The target is kinesin light chain from Rotaria (the sequence may be one domain of it): MGEYSKALEFYEKSNKIFEISLPPTHPNLAASYNNIGGVYDSMGEYSKALSYLEKALKIREKALPPTHPDLAASYNNIGGVYDSMGEYSKALDYIEKSRKI

The starting design is a 77-residue minibinder: SSEEALMEFLDEMYRAFKKVKEAIENPETSPEELEELVRELKALISKLPPDSPELRFIKEAAERRVKRLEAEAEARQ

In silico complex, binder last:
């Protein structure tokens, strides 16, 4: 638990800079949201993890071709969180979206 | 600690960014006040140490953004 709080603090403060500094579809802004979502997932904070991972997905959906591997990674990440939550039907939907890429 | 100082510095930089954006959007802000806020933001960004690839990228992103804010401030005049 304590080991995640320092990483999270840095990622969140960096993310605030990126939100105000980077174009709204910049790949590093999506990566920044993905990093925060990953930390919350590791902490078992699944609702917060989904919120950030969905922000990353929305950027990638706007910026990337529909067959881009980073979209597959986003679907896998969200599916993994739903699986951890026991939401198996939703998890399967996202994993299937990833496989079709 | 140096980590605490860095976190406080990133917060200060973010607040300076917000001040500039709010000033651009406020029609009552004088051109002189806006120029001062932009200079202050640029000075803060210049002090960010580029000690890691992550910090170098943050600094570069901030530098590109302040250049755009400078142009917006100049266009208001």
């Amino acid at each position: 638990m304590g080991e995640y709080s320092k990483a999270l603090e840095f990622y969140e403060k960096s993310n605030k800079i990126f939100e105000i500094s980077l174009p709204p579809t910049h790949p590093n802004l999506a990566a920044s949201y993905n990093n925060i979502g990953g930390v919350y997932d590791s902490m078992g904070e699944y609702s917060k993890a989904l919120s950030y991972l969905e922000k990353a997905l929305k950027i990638r959906e706007k910026a990337l071709p529909p067959t881009h591997p980073d979209l597959a990674a986003s679907y896998n990440n969200i599916g993994g969180v739903y699986d951890s939550m026991g939401e198996y039907s939703k998890a399967l939907d996202y994993i299937e979206k990833s496989r079709k890429i | 600690s140096s980590e605490e100082a860095l976190m406080e510095f990133l917060d200060e930089m973010y607040r300076a960014f917000k001040k500039v954006k709010e000033a651009i959007e406020n029609p009552e802000t004088s051109p002189e006040e806006l120029e001062e806020l932009v200079r202050e933001l640029k000075a803060l960004i210049s002090k960010l140490p580029p000690d890691s690839p992550e910090l170098r990228f943050i600094k570069e992103a901030a530098e590109r953004r302040v250049k755009r804010l400078e142009a917006e401030a100049e266009a208001r005049q």

The structures and effects described here are all expectations from a structure prediction model, not measurements, and real binding may differ.

## Mutant 1: L10F+R65D

L10F+R65D is predicted to be strongly deleterious. In the starting design, Leu10 sits on the binder's helix 1 and rests against the target's Phe10 and Lys13. Arg65, on helix 3, hydrogen-bonds to the backbone of the target's Ile20 and covers Ser21. With both mutations in place, the model no longer settles on a clear placement for the binder, so no new contacts can be read. Phe10 is bulkier than leucine and Asp65 reverses a charge; either could plausibly disturb the fit, and the pair doesn't separate them. The starting design remains the running best.

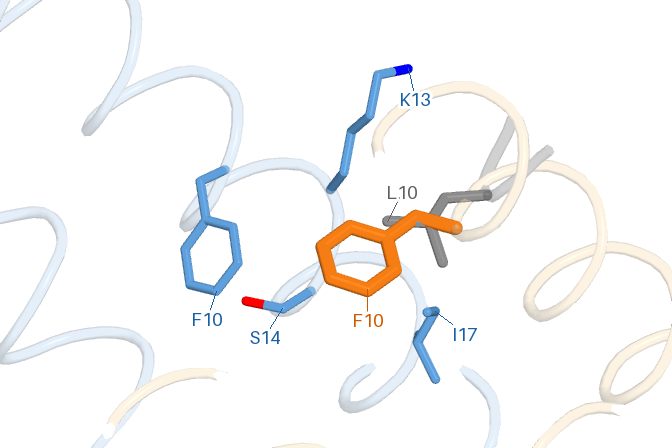
L10F in close-up, with the old leucine in gray, the new phenylalanine in orange and the target's Phe10, Lys13, Ser14 and Ile17 in blue. Only one of the repeated predictions is pictured each time, with dashes for its possible hydrogen bonds; the text follows the consensus of the predictions, so the two can differ.

## Mutant 2: L55M+F57I

L55M+F57I underperforms the running best in silico. Both positions are on helix 3. Leu55 lies against the target's Phe10, and Met55 does the same. Phe57 covers the target's Phe18, Leu22 and Asn28, while Ile57 reaches only Phe18 and Asn28. Nearby, the binder's Ile58 gains the target's Ser14 and Ala61 gains Phe18, yet the total is still a loss. The smaller, non-aromatic isoleucine may simply cover less of the target, though L55M could contribute too. Neither mutation is kept.

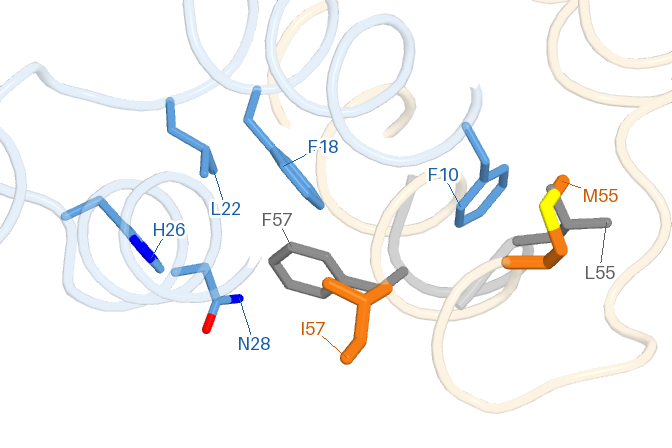
F57I and L55M alongside the target's Phe10, Phe18, Leu22, His26 and Asn28.

## Mutant 3: E3D+A61N

E3D+A61N is predicted to destabilize the complex strongly. Glu3, near the start of helix 1, forms a salt bridge with the target's Lys6; Asp3 only grazes that lysine. On helix 3, Ala61 rests against the target's Leu22, and Asn61 still does. The binder's Arg65 also loses its hydrogen bond to the backbone of Ile20. Aspartate carries the same charge as glutamate on a shorter side chain, which may explain the lost salt bridge. Asparagine is a polar replacement beside a greasy leucine, so it is a suspect as well. The starting design stays in place.

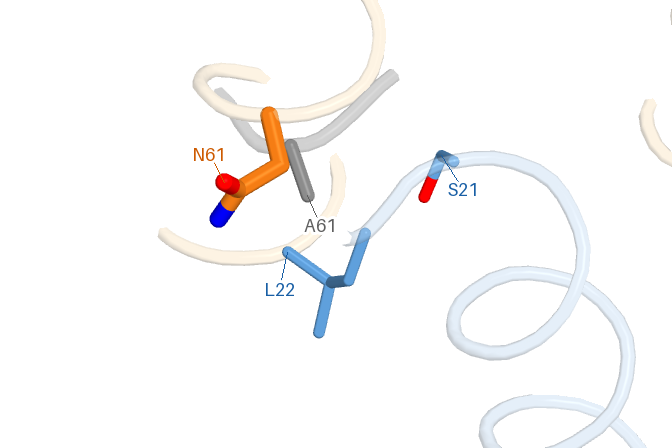
A61N beside the target's Ser21 and Leu22.

## Mutant 4: F17Y+A61T

F17Y+A61T is predicted to be strongly deleterious. Phe17 sits on helix 1 against the target's Ile20, and Ala61 faces Leu22 from helix 3. The model finds no dependable arrangement for this mutant, so the fate of both contacts is unknown. Each mutation adds a hydroxyl next to a hydrophobic target residue, and that added polarity is a reasonable, unproven explanation. Neither mutation is carried forward.

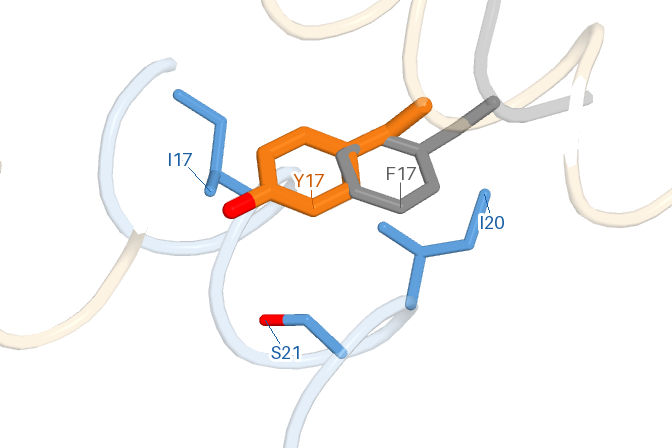
F17Y near the target's Ile17, Ile20 and Ser21.

## Mutant 5: K18L+I58V

K18L+I58V is predicted to be neutral. Lys18, on helix 1, makes only slight contact with the target's Ile20, and Leu18 does no more. Ile58, on helix 3, is more central: it touches the target's Phe10, Ile17 and Phe18. Val58 keeps Ile17 and Phe18, and exchanges Phe10 for Ser14. Around them, Ala61 gains Phe18, while Lys21 loses Ile20 and Phe57 loses Leu22 and Asn28. Valine is slightly smaller than isoleucine but equally hydrophobic, which may be why the swap is tolerated. With no gain, the running best is unchanged.

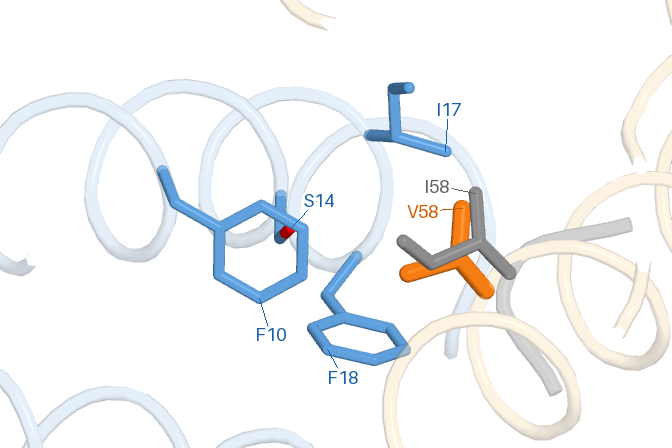
I58V facing the target's Phe10, Ser14, Ile17 and Phe18.

## Mutant 6: E3D+F17Y

E3D+F17Y strongly underperforms the running best in silico. It joins two mutations already seen with other partners: E3D, at the salt bridge to the target's Lys6, and F17Y, at the contact with Ile20. Again the model commits to no clear binding arrangement. The result fits the idea that a shorter acid at position 3 and a hydroxyl at position 17 are poorly suited here, but neither has been tested alone. Both are dropped.

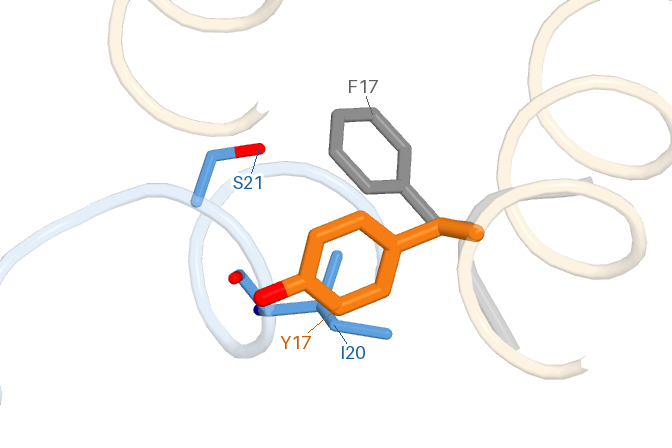
F17Y, laid onto the earlier design's pose, with the target's Ile20 and Ser21.

## Mutant 7: L10S+I58N

L10S+I58N is predicted to be strongly deleterious. Leu10 rests on the target's Phe10 and Lys13 from helix 1, and Ile58 touches Phe10, Ile17 and Phe18 from helix 3. Here both become polar, and the predicted complex loses its definition. The likely reason is that serine and asparagine cannot replace the hydrophobic surface that leucine and isoleucine offer to this greasy patch. The starting design is still the running best.

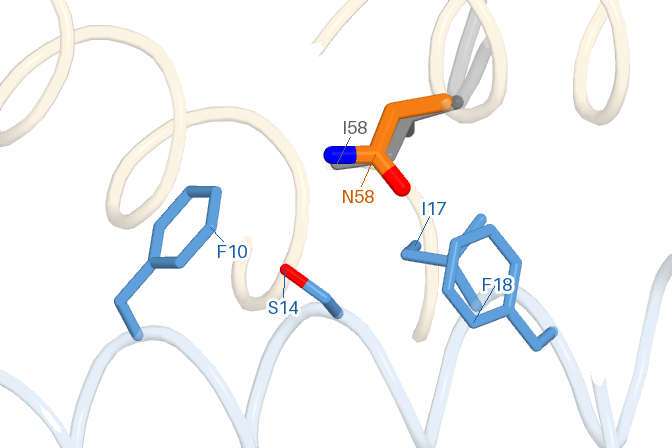
I58N, laid onto the earlier design's pose, with the target's Phe10, Ser14, Ile17 and Phe18.

## Mutant 8: L10K+K18M

L10K+K18M is predicted to destabilize the complex strongly. Lys10 replaces the leucine next to the target's Phe10 and Lys13, while Met18 replaces a lysine that makes only slight contact with Ile20. No trustworthy interface emerges. L10K is the likelier culprit, since it places a positive charge near the target's own Lys13, and another hydrophobic residue at position 18, leucine, is tolerated in an earlier mutant. That remains an inference, because the two mutations come together. Neither is kept.

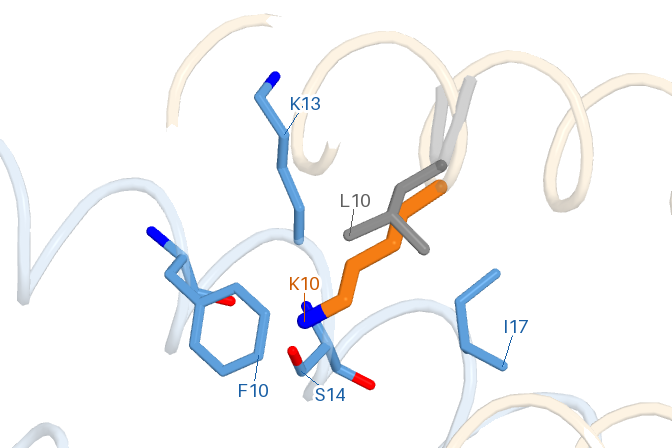
L10K, laid onto the earlier design's pose, with the target's Phe10, Lys13, Ser14 and Ile17.

## Mutant 9: K21R+F57K

K21R+F57K is predicted to be beneficial. On helix 1, Arg21 keeps the contact that Lys21 has with the target's Ile20. On helix 3, Lys57 stays against Phe18 but gives up Phe57's contacts with Leu22 and Asn28. The binder's Ile58 picks up Ser14, and Ala61 picks up Phe18. Lysine has a long hydrocarbon stretch that can lie on an aromatic ring while its charge stays in water, which may suit position 57. The pair doesn't show which mutation matters more. Both are carried forward in the new running best.

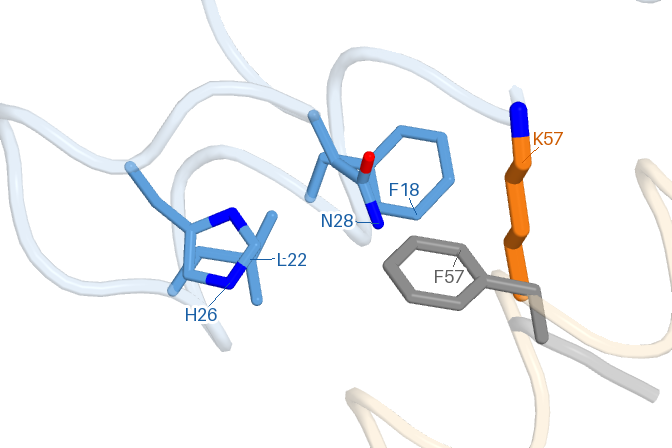
F57K with the target's Phe18, Leu22, His26 and Asn28.

## Mutant 10: F17A+R65M

F17A+R65M outperforms the running best in silico. Phe17 rests on the target's Ile20, and Ala17 hardly reaches it. Arg65 gives up its hydrogen bond to the backbone of Ile20, and Met65 keeps only the contact with Ser21. Meanwhile, the binder's Tyr14 gains Ile17, Lys18 gains Ile20 and Arg64 gains Pro23, although Ile58 loses Ser14 and Ile17. One possible reading is that the smaller alanine lets neighboring side chains sit closer to the target. The credit belongs to the pair, and both mutations join the running best.

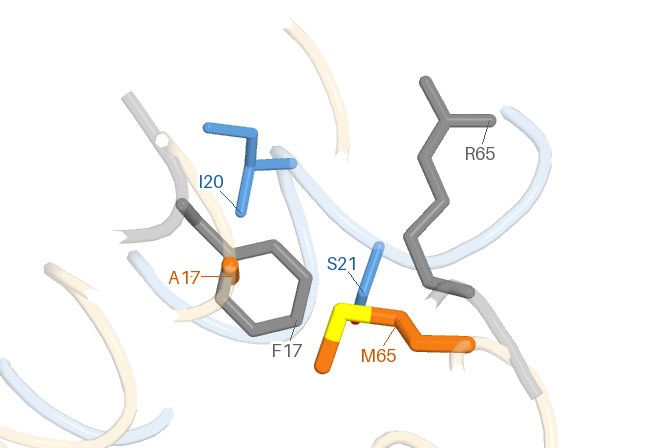
R65M and F17A near the target's Ile20 and Ser21.

## Mutant 11: K57R+A75R

K57R+A75R is predicted to be neutral. Lys57 lies against the target's Phe18 and Asn28; Arg57 keeps both and adds Ala31. Position 75, near the end of helix 3, has no steady target contact with either alanine or arginine. The binder's Glu54 gains contact with Ser14 and a hydrogen bond to Asn35, and Ile58 regains Ser14. The extra contacts bring no predicted benefit. Arginine resembles lysine in charge and length, which fits the small effect. The running best keeps Lys57 and Ala75.

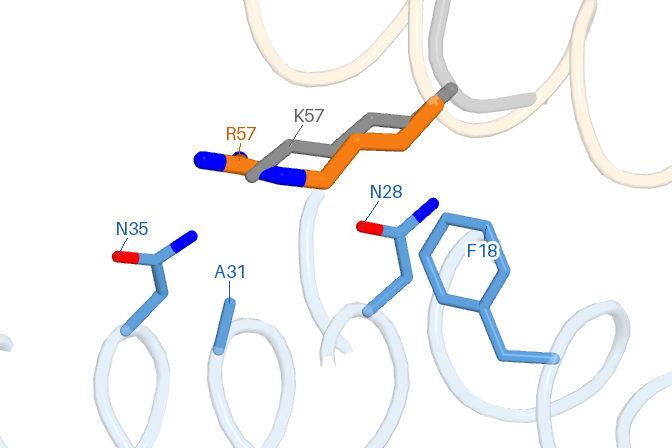
K57R with the target's Phe18, Asn28, Ala31 and Asn35.

## Mutant 12: E3Y+R64F

E3Y+R64F performs on par with the running best in silico. In the running best, Glu3 has only a slight contact with the target's Lys6. Tyr3 rests on Lys6, hydrogen-bonds to its backbone and forms another hydrogen bond with Glu9. On helix 3, Arg64 covers Pro23, and Phe64 covers both Leu22 and Pro23. Two further hydrogen bonds appear, from the binder's Glu54 to Asn35 and from Glu60 to Asn28. The contact list alone would suggest a gain, and it doesn't explain why none is predicted. The mutations are not adopted.

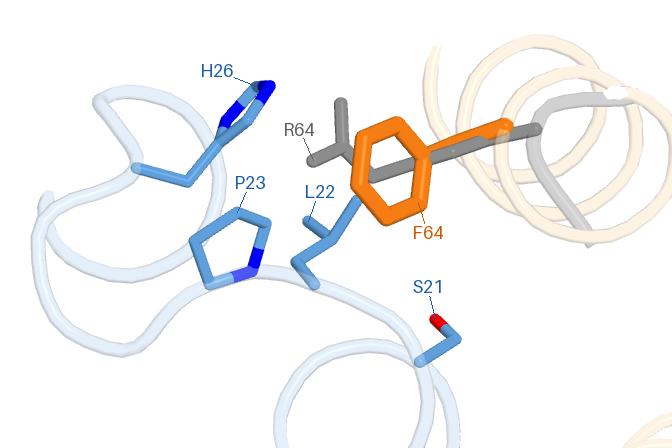
R64F beside the target's Ser21, Leu22, Pro23 and His26.

## Mutant 13: D11H+L55Q

D11H+L55Q is predicted to be strongly deleterious. Asp11, on helix 1, touches the target's Lys13 and forms a salt bridge with it, while Leu55 rests on Phe10 from helix 3. The model can't place this mutant with confidence. Histidine lacks aspartate's negative charge, so it can't replace the salt bridge, and glutamine is a polar substitute beside an aromatic ring. Either loss could matter. The running best keeps Asp11 and Leu55.

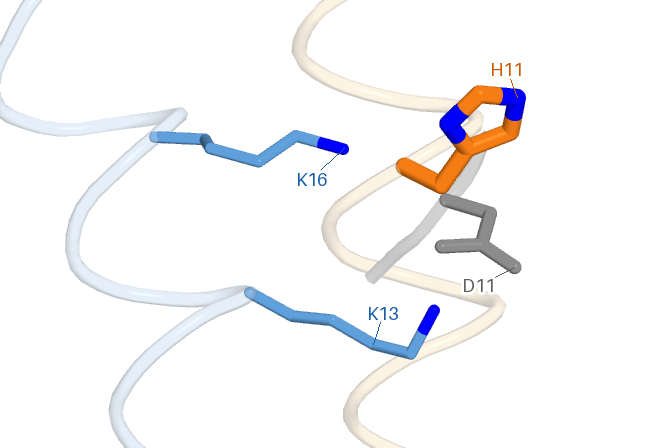
D11H, laid onto the earlier design's pose, with the target's Lys13 and Lys16.

## Mutant 14: M7W+R21W

M7W+R21W is predicted to be deleterious. Both positions are on helix 1. Trp7 touches the same target residues as Met7, namely Glu9, Phe10 and Lys13, and Trp21 keeps Arg21's contact with Ile20. The binder's Ile58 even gains Ser14. The contacts therefore don't account for the decline; the sheer bulk of two tryptophans is one possible cause. Met7 and Arg21 stay.

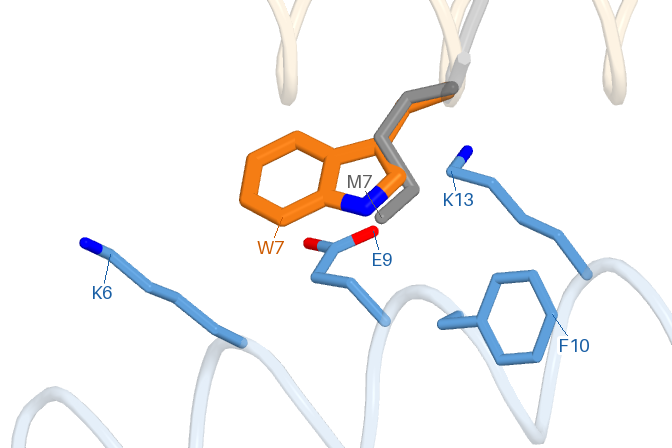
M7W with the target's Lys6, Glu9, Phe10 and Lys13.

## Mutant 15: M13Y+Y14D

M13Y+Y14D is predicted to destabilize the complex strongly. On helix 1, Tyr13 keeps Met13's contact with the target's Ile17 and adds a hydrogen bond to Ser21. Its neighbor changes far more: Tyr14 covers Lys16, Ile17 and Ile20, whereas Asp14 only brushes Lys16. Ala17 gains Ile20 and Ile58 gains Phe10 and Ser14, but Asp11 no longer rests against Lys13. A small charged residue can't cover two isoleucines as an aromatic ring does, which probably counts for much of the loss. The running best is unchanged.

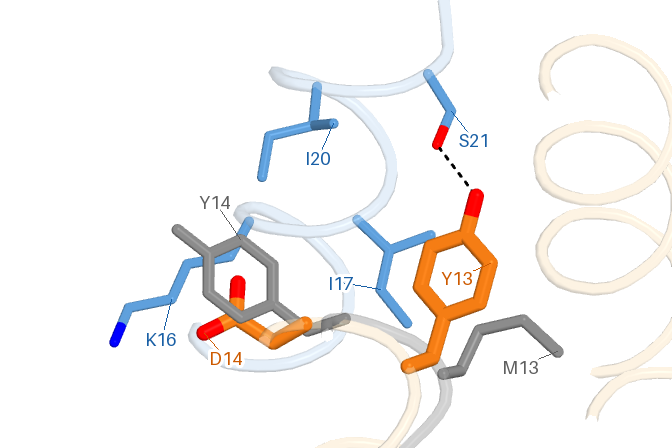
Y14D and M13Y with the target's Lys16, Ile17, Ile20 and Ser21.

## Mutant 16: P53E+I58V

P53E+I58V is predicted to be neutral. Position 53, at the start of helix 3, has no steady target contact before or after the change. Val58 keeps Ile58's contact with the target's Phe18 and adds Ser14. The binder's Glu54 gains contact and a hydrogen bond with Ser14, while Ala61 loses Leu22. As in the earlier mutant with I58V, the close similarity of valine and isoleucine may explain the small effect. Neither mutation is carried forward.

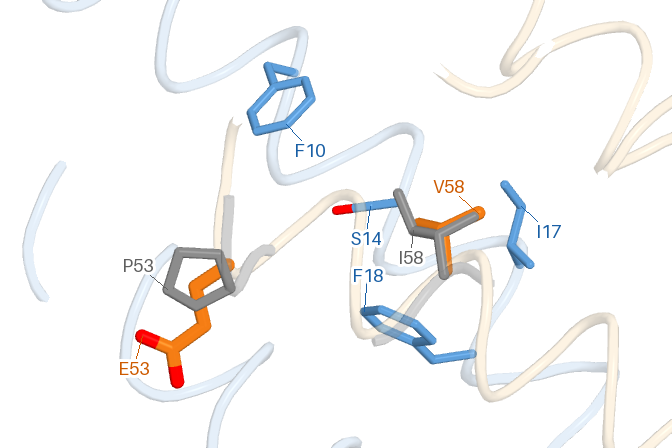
I58V and P53E with the target's Phe10, Ser14, Ile17 and Phe18.

## Mutant 17: Y14F+A17L

Y14F+A17L makes no clear difference to the predicted complex. Phe14 holds the same target residues as Tyr14: Lys16, Ile17 and Ile20. Leu17 rests on Ile17 and Ile20, where Ala17 hardly touches Ile20, and the binder's Ile58 gains Ser14 and Ile17. Phenylalanine keeps the aromatic ring and loses only the hydroxyl, which fits the unchanged contacts at position 14. The additional hydrophobic contacts bring no predicted advantage, so Tyr14 and Ala17 remain.

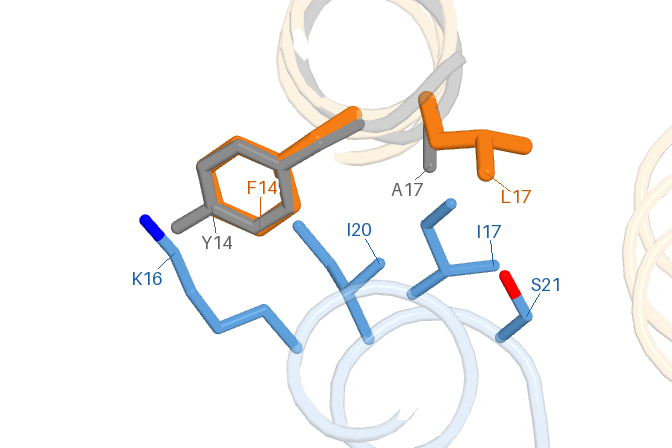
Y14F and A17L with the target's Lys16, Ile17, Ile20 and Ser21.

## The best design

The best design overall is mutant 10, which carries F17A, K21R, F57K and R65M and is predicted to be far better than the starting design: SSEEALMEFLDEMYRAAKKVREAIENPETSPEELEELVRELKALISKLPPDSPELRKIKEAAERMVKRLEAEAEARQ

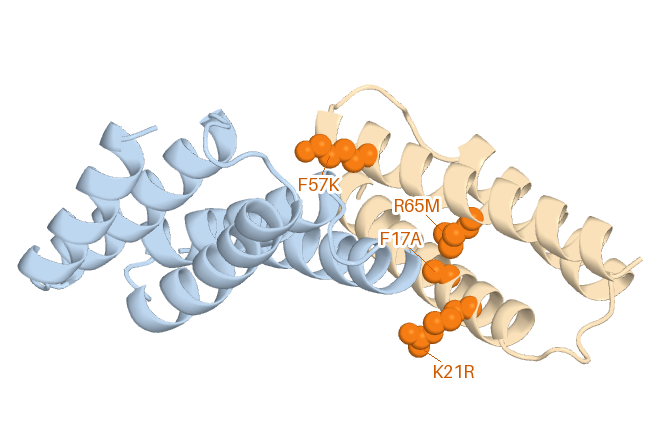
The whole final complex, with the target in pale blue, the binder in pale orange and the side chains that differ from the start as orange spheres.

## What this target wants from a binder

The predicted interface rests on two binder helices that cover a mostly hydrophobic strip of the target: Phe10, Ile17, Phe18, Ile20 and Leu22, with Lys13 and Lys16 alongside.

On helix 1, the predictions favor leucine at position 10; phenylalanine, serine and lysine all appear in strongly deleterious pairs. They favor keeping aspartate at 11, opposite the target's Lys13, and an aromatic residue at 14, where tyrosine and phenylalanine look interchangeable. Position 17 accepts alanine or leucine, while tyrosine appears in two strongly deleterious pairs. Methionine at 7 and lysine or arginine at 21 look safer than tryptophan.

On helix 3, they favor leucine at 55, isoleucine or valine at 58, and alanine at 61. Position 57 does well with lysine or arginine, and 65 with methionine, though the gains at both came in pairs.

What to avoid, on these predictions, is polar or charged replacements at the hydrophobic contacts of 10, 14, 55 and 58. Extra contacts are also no guarantee: several mutants gain them without any predicted improvement. Since every mutant here changes two residues, testing the mutations singly would be the natural way to firm up these lessons.